Minibinder mutations against the CBM2 domain of endoglucanase A

The target is the family 2 carbohydrate-binding module (CBM2) of endoglucanase A from Thermobispora bispora. The site spans a face of β-strands and the adjoining loops, where two tryptophans lie among mostly polar side chains.

Target sequence: QPPAGRACEATYALVNQWPGGFQAEVTVKNTGSSPINGWTVQWTLPSGQSITQLWNGDLSTSGSNVTVRNVSWNGNVPAGGSTSFGFLGSGTGQLSSSITCSAS

Starting minibinder, 94 residues: GGGNSAEDMKEFMEFMEKVKKKLPKKLQKAVEVFMNLAKKYEKRIKKAIKKMKKIMEGLSLSDLIDMFSEFAKMLKKGLGESFFMTFARSAENQ

Modelled complex:
């Protein structure tokens, strides 16, 4: 089957960590065959973890559920291209079980 | 001297001067800091610099204003390098 027209994948990387805190980066890759004009990344925070600052993304939270949407300058991603957002958190920096991406 | 990296940085700086002139005065210092970070980290971002320019060339004026407004906010929080390196990595191989 040909790849979906609009699709994305999110990849988590731990950039740095220190006692009680960490810095992470999430890469959003357009895995589809068409440009995307917006993306949404979602995951669940592990117990004891919180996000203290986030850049290059529009953060919202509901309990432990995290949603990050693109900002105005990084939502247009050509096929095969990528963009990223970063954040600081409290806790150990372990990733929840899954991180998902939805393309518009 | 040398080939691709030095010329790419020169072209990037010339482009960034044009961006600085297009933006409101309150954001021009932030653009200067962004340019200084590019020089500071030139070696680390040498493969990204051309793509950084290309991405920014594709942004509207209002998108550039939003980008540098957010960068200015991150500078005040001590996170300017973090913003910059996230953008550079996204341009190269993210």

At the start, binder helix 3 runs past target S72 and W73 toward W55 and Q53, while helix 4 covers target W55 and the nearby strands. All structures are computed, and each verdict on whether a mutation strengthens, weakens or maintains binding likewise comes from calculation, not experiment. Each mutant is made from, and compared with, the best design so far, called the parent sequence.

1. Against the parent sequence, L79R is predicted to lose on binding. In helix 4, binder L79 rests against target Q53, W55 and L88. The arginine keeps only L88, and binder K77 also loses its hydrogen bond to target Q53. A looser hold on this end of the site plausibly explains the loss in this background. The mutation is dropped.

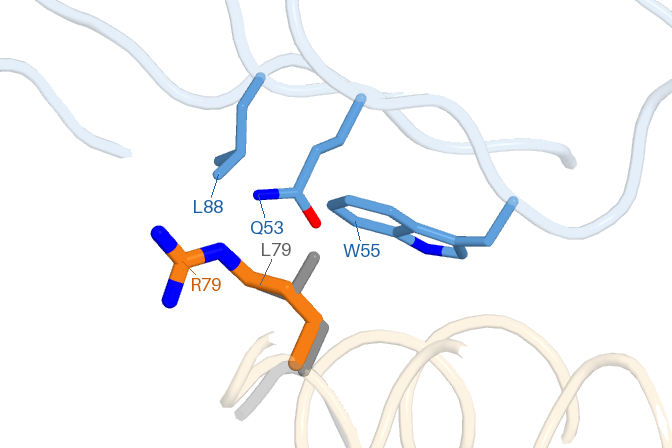
L79R beside target Q53, W55 and L88, with the old side chain in gray, the new one in orange and target residues in blue. Dashes in these pictures mark polar contacts in a single prediction; a bond that most other predictions lack is treated as absent in the text.

2. For the I65E/S82L mutant, modelled binding to the target improves. Binder position 65, in helix 3, has no lasting target contact before or after. Position 82, in helix 4, touches target W55 as either residue, while binder L79 and F83 lose contact with that tryptophan. Leucine may cover the indole ring better than a small polar serine, but neither mutation is tested alone. Both enter the parent sequence.

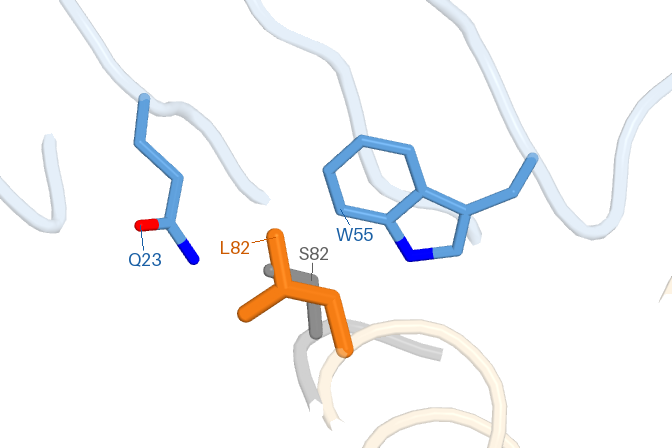
Binder S82L with target Q23 and W55.

3. With D63Q, predicted binding gets better. The helix 3 aspartate simply lies against target S72, whereas the glutamine forms a hydrogen bond to that residue's backbone. Glutamine is longer and its amide can donate as well as accept a hydrogen bond, which probably suits this spot. D63Q is carried forward.

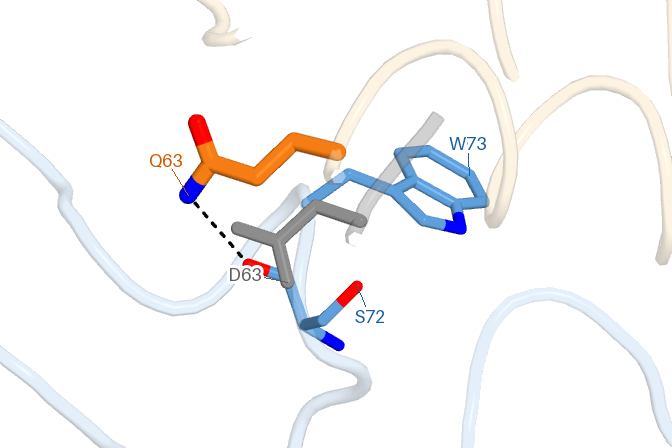
D63Q with target S72 and W73.

4. Relative to the parent sequence, L59V/Q94L is predicted to disfavor complex formation. Both positions are in binder loops, and the shorter V59 still reaches target W73. Binder Q94 hydrogen-bonds to the backbone of target S82, which a leucine side chain cannot do, and L94 instead touches target P78. Binder S90 also parts from target T83. The lost bond may matter, though the valine could share the blame. Neither mutation is kept.

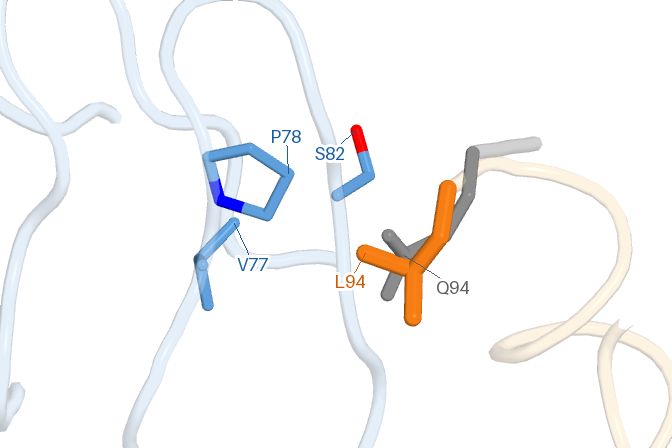
Q94L with target V77, P78 and S82.

5. Per the model, D66S/M67F/M74E greatly impairs recognition of the target. All three lie in helix 3. Binder S66 lacks the aspartate's hydrogen bond to target S72 and only grazes S72 and W73. Binder F67 stays on target W73 and E74 on target W55, while binder L82 picks up target Q23. Replacing methionine with a carboxylate against an indole ring may be costly, but this mutant cannot separate the three effects. The parent sequence stands.

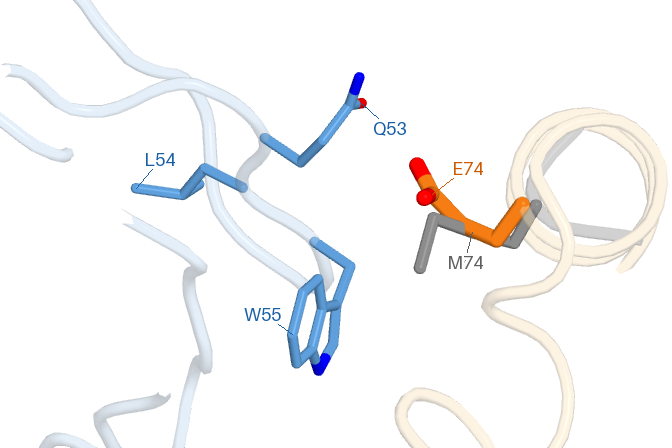
M74E with target Q53, L54 and W55.

6. Q63D/D66S/T86S is predicted to lose heavily to the parent sequence on binding. Binder positions 63 and 66 both give up their hydrogen bonds to target S72. In helix 4, S86 retains the hydrogen bond to target W55 but, lacking threonine's methyl group, no longer nestles against W55, S84 and F85. Binder F83 also leaves target N56. New contacts from binder S90, N93 and Q94 apparently cannot compensate, and the mutant is discarded.

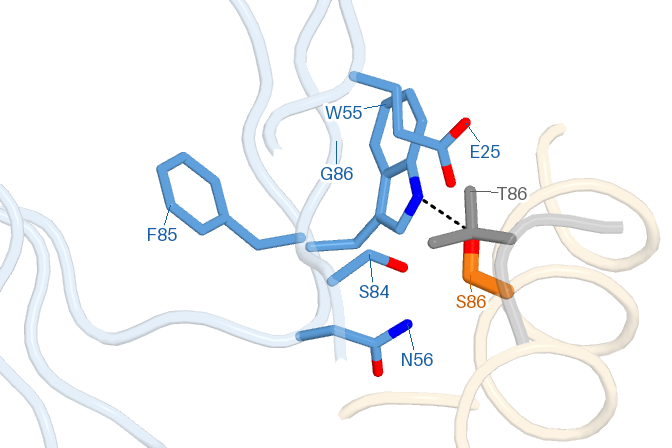
T86S with target E25, W55, N56, S84, F85 and G86.

7. For the G3E mutant, computed binding persists essentially unchanged. Neither residue at this loop position near the binder's N-terminus makes a stable contact with the target, which fits the tie. Binder S90 slips off target T83 at no evident cost. The parent sequence keeps its glycine.

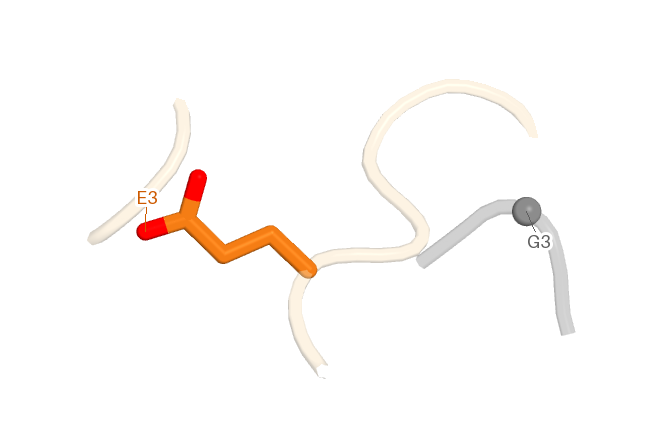
G3E, with the old binder laid onto the new pose and no target residue near enough to draw.

8. When it comes to Q63M/K77R, predicted binding gets worse. Both helix 3 positions stay in touch with their partners, 63 with target S72 and 77 with target Q53, but each loses its hydrogen bond. Binder E70 gains a contact with target W55. The result suggests that contact alone is a poor substitute for these polar links, although the share of each mutation is unknown. Both are dropped.

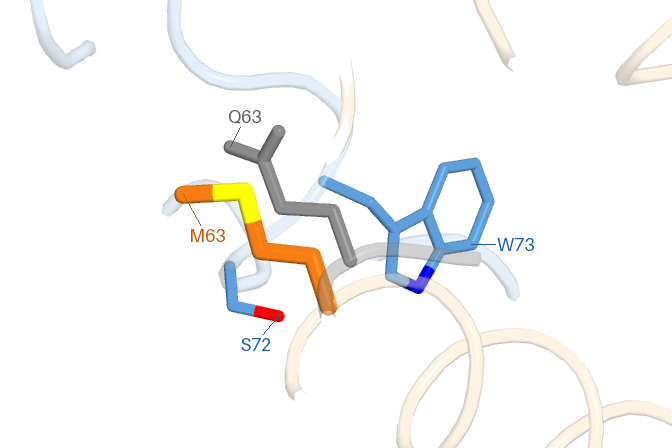
Q63M with target S72 and W73.

9. Relative to the parent sequence, F83E seems in the model to leave complex formation unaffected. In helix 4, the phenylalanine lies against target N56 and W73, and the glutamate against W55 and N56. Binder T86 gains a hydrogen bond to target E25 and binder L82 reaches target Q23, perhaps offsetting the lost aromatic contact. The mutation is not adopted.

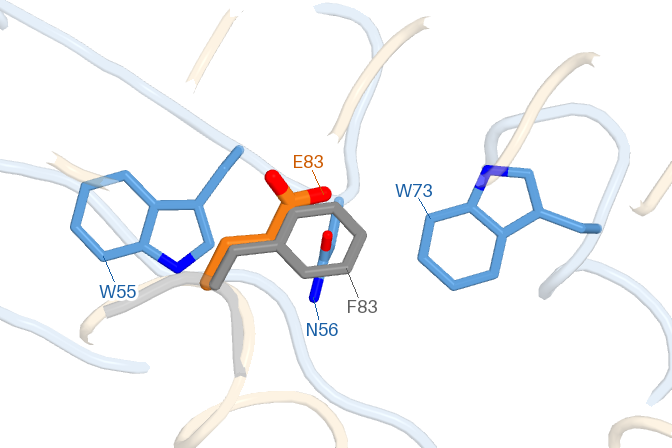
F83E with target W55, N56 and W73.

10. Per the model, D66S/M67F/L82P probably leaves recognition of the target intact. Binder S66 again loses the bond to target S72, and binder F67 stays on target W73. The proline keeps both the backbone hydrogen bond and the contact with target W55, but lets go of L88. Binder L79, T86 and S90 add contacts with target W55, E25 and S84, respectively. Since D66S/M67F is tolerated here, M74E becomes the likelier cause of the loss in mutant 5, unless L82P is compensating. The parent sequence is unchanged.

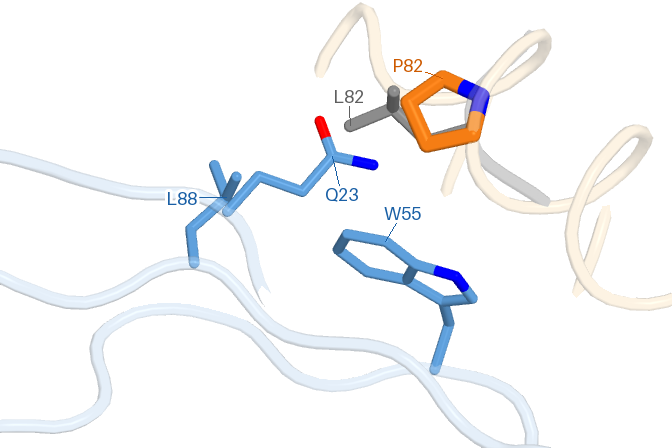
L82P with target Q23, W55 and L88.

11. Against the parent sequence, M67L likely ties on predicted binding. Either side chain leans on target W73 from helix 3, and binder L82 adds a contact with target Q23. This part of the tryptophan appears to accept more than one hydrophobic shape. Methionine is retained.

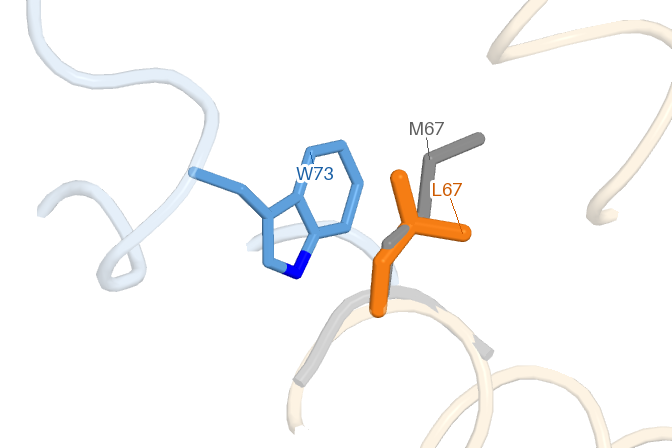
M67L with target W73.

12. For the L79F mutant, binding is expected to remain about the same. Phenylalanine meets target Q53 and L88 just as leucine does, so the larger ring finds no new partner. Added contacts from binder M74 to target Q53 and from binder S90 to target S84 bring no clear benefit. The mutation is set aside.

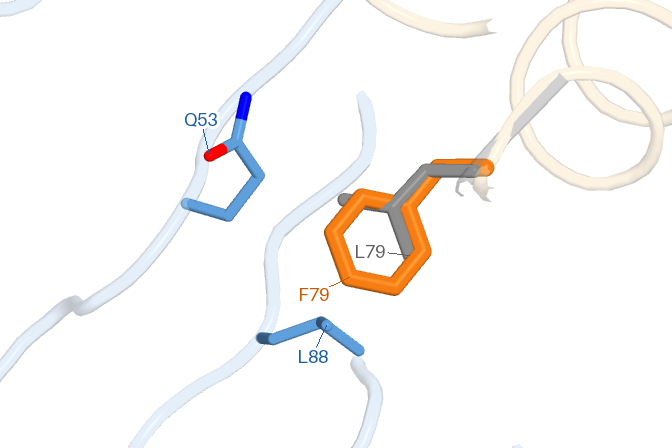
L79F with target Q53 and L88.

13. With F83K, modelled binding gets slightly better. The lysine leaves target W73, lies along W55 and hydrogen-bonds to N56, a pairing that may suit its long aliphatic stem and charged tip. Hydrogen bonds also appear from binder E70 to target W73 and from binder T86 to target E25, and binder L82 touches target Q23, so the small gain may be partly indirect. F83K joins the parent sequence.

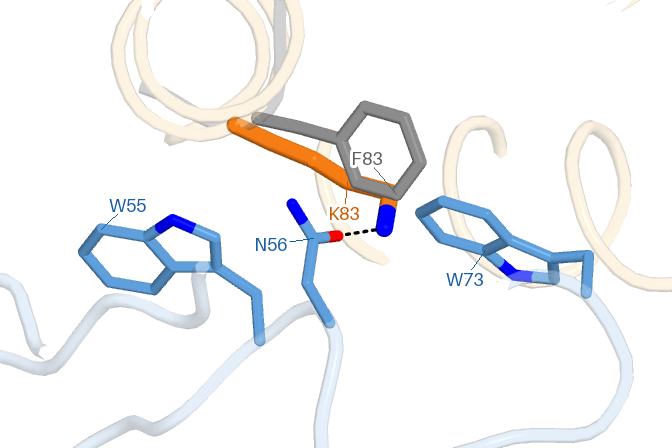
F83K with target W55, N56 and W73.

14. Relative to the parent sequence, E70D/L79R/K83F is predicted to favor complex formation. The shorter D70 keeps the hydrogen bond to target W73, and the restored F83 returns to target N56 and W73. Binder R79 touches target Q53 and L88 and hydrogen-bonds to Q53, which binder K77 releases and M74 now contacts. Binder L82 leaves target Q23 and gains a backbone hydrogen bond to target W55. Unlike in mutant 1, the arginine replaces the lost bond to Q53, which may explain the contrast, though no single mutation can be credited. All three are kept.

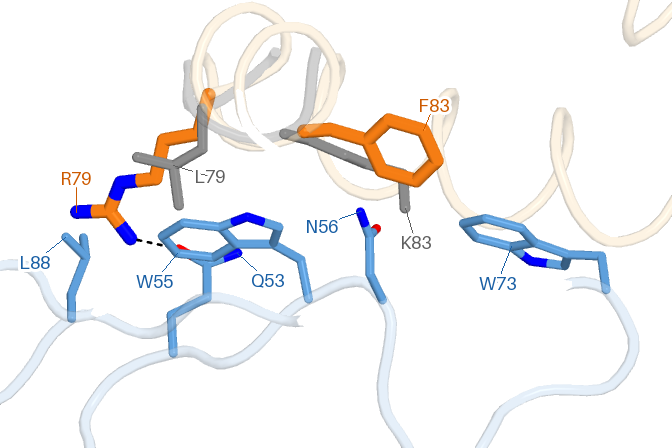
K83F and L79R with target Q53, W55, N56, W73 and L88.

Mutant 14 is the best design overall. It differs from the start by D63Q/I65E/E70D/L79R/S82L and is predicted to bind far better, with a confidently modelled interface.

Final sequence: GGGNSAEDMKEFMEFMEKVKKKLPKKLQKAVEVFMNLAKKYEKRIKKAIKKMKKIMEGLSLSQLEDMFSDFAKMLKKGRGELFFMTFARSAENQ

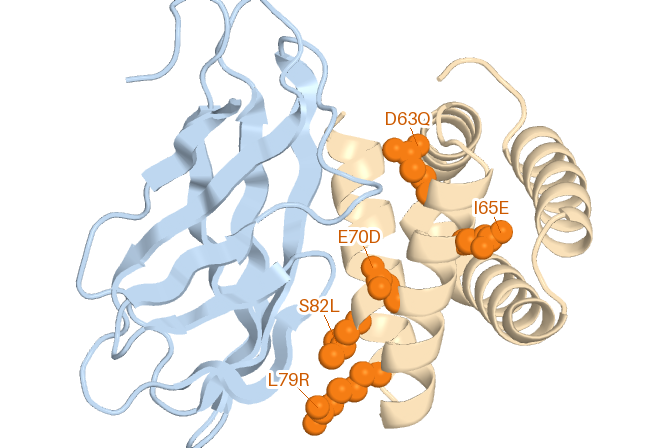
The whole final complex, with the target in pale blue, the binder in pale orange and side chains that differ from the start as orange spheres.

The predictions favor hydrophobic cover for both target tryptophans: binder L59, M67, F83 and F87 around W73, and binder M74, L82 and T86 around W55. There is some latitude, since position 67 accepts leucine and position 83 accepts glutamate or lysine.

Around this core, they favor polar side chains that reach a partner. Binder Q63 and D66 hydrogen-bond to target S72, an acid at position 70 to target W73, and binder T86 to target W55 and E25. Target Q53 takes a hydrogen bond from binder K77 or, depending on background, R79. Binder R89 forms a salt bridge with target E25 in both the starting and final designs, though it is never varied.

The predictions argue against giving up hydrogen bonds to target Q53 or to the target backbone without a replacement. Glutamate at binder position 74 and serine at 86 also look best avoided, although each appears only alongside other mutations.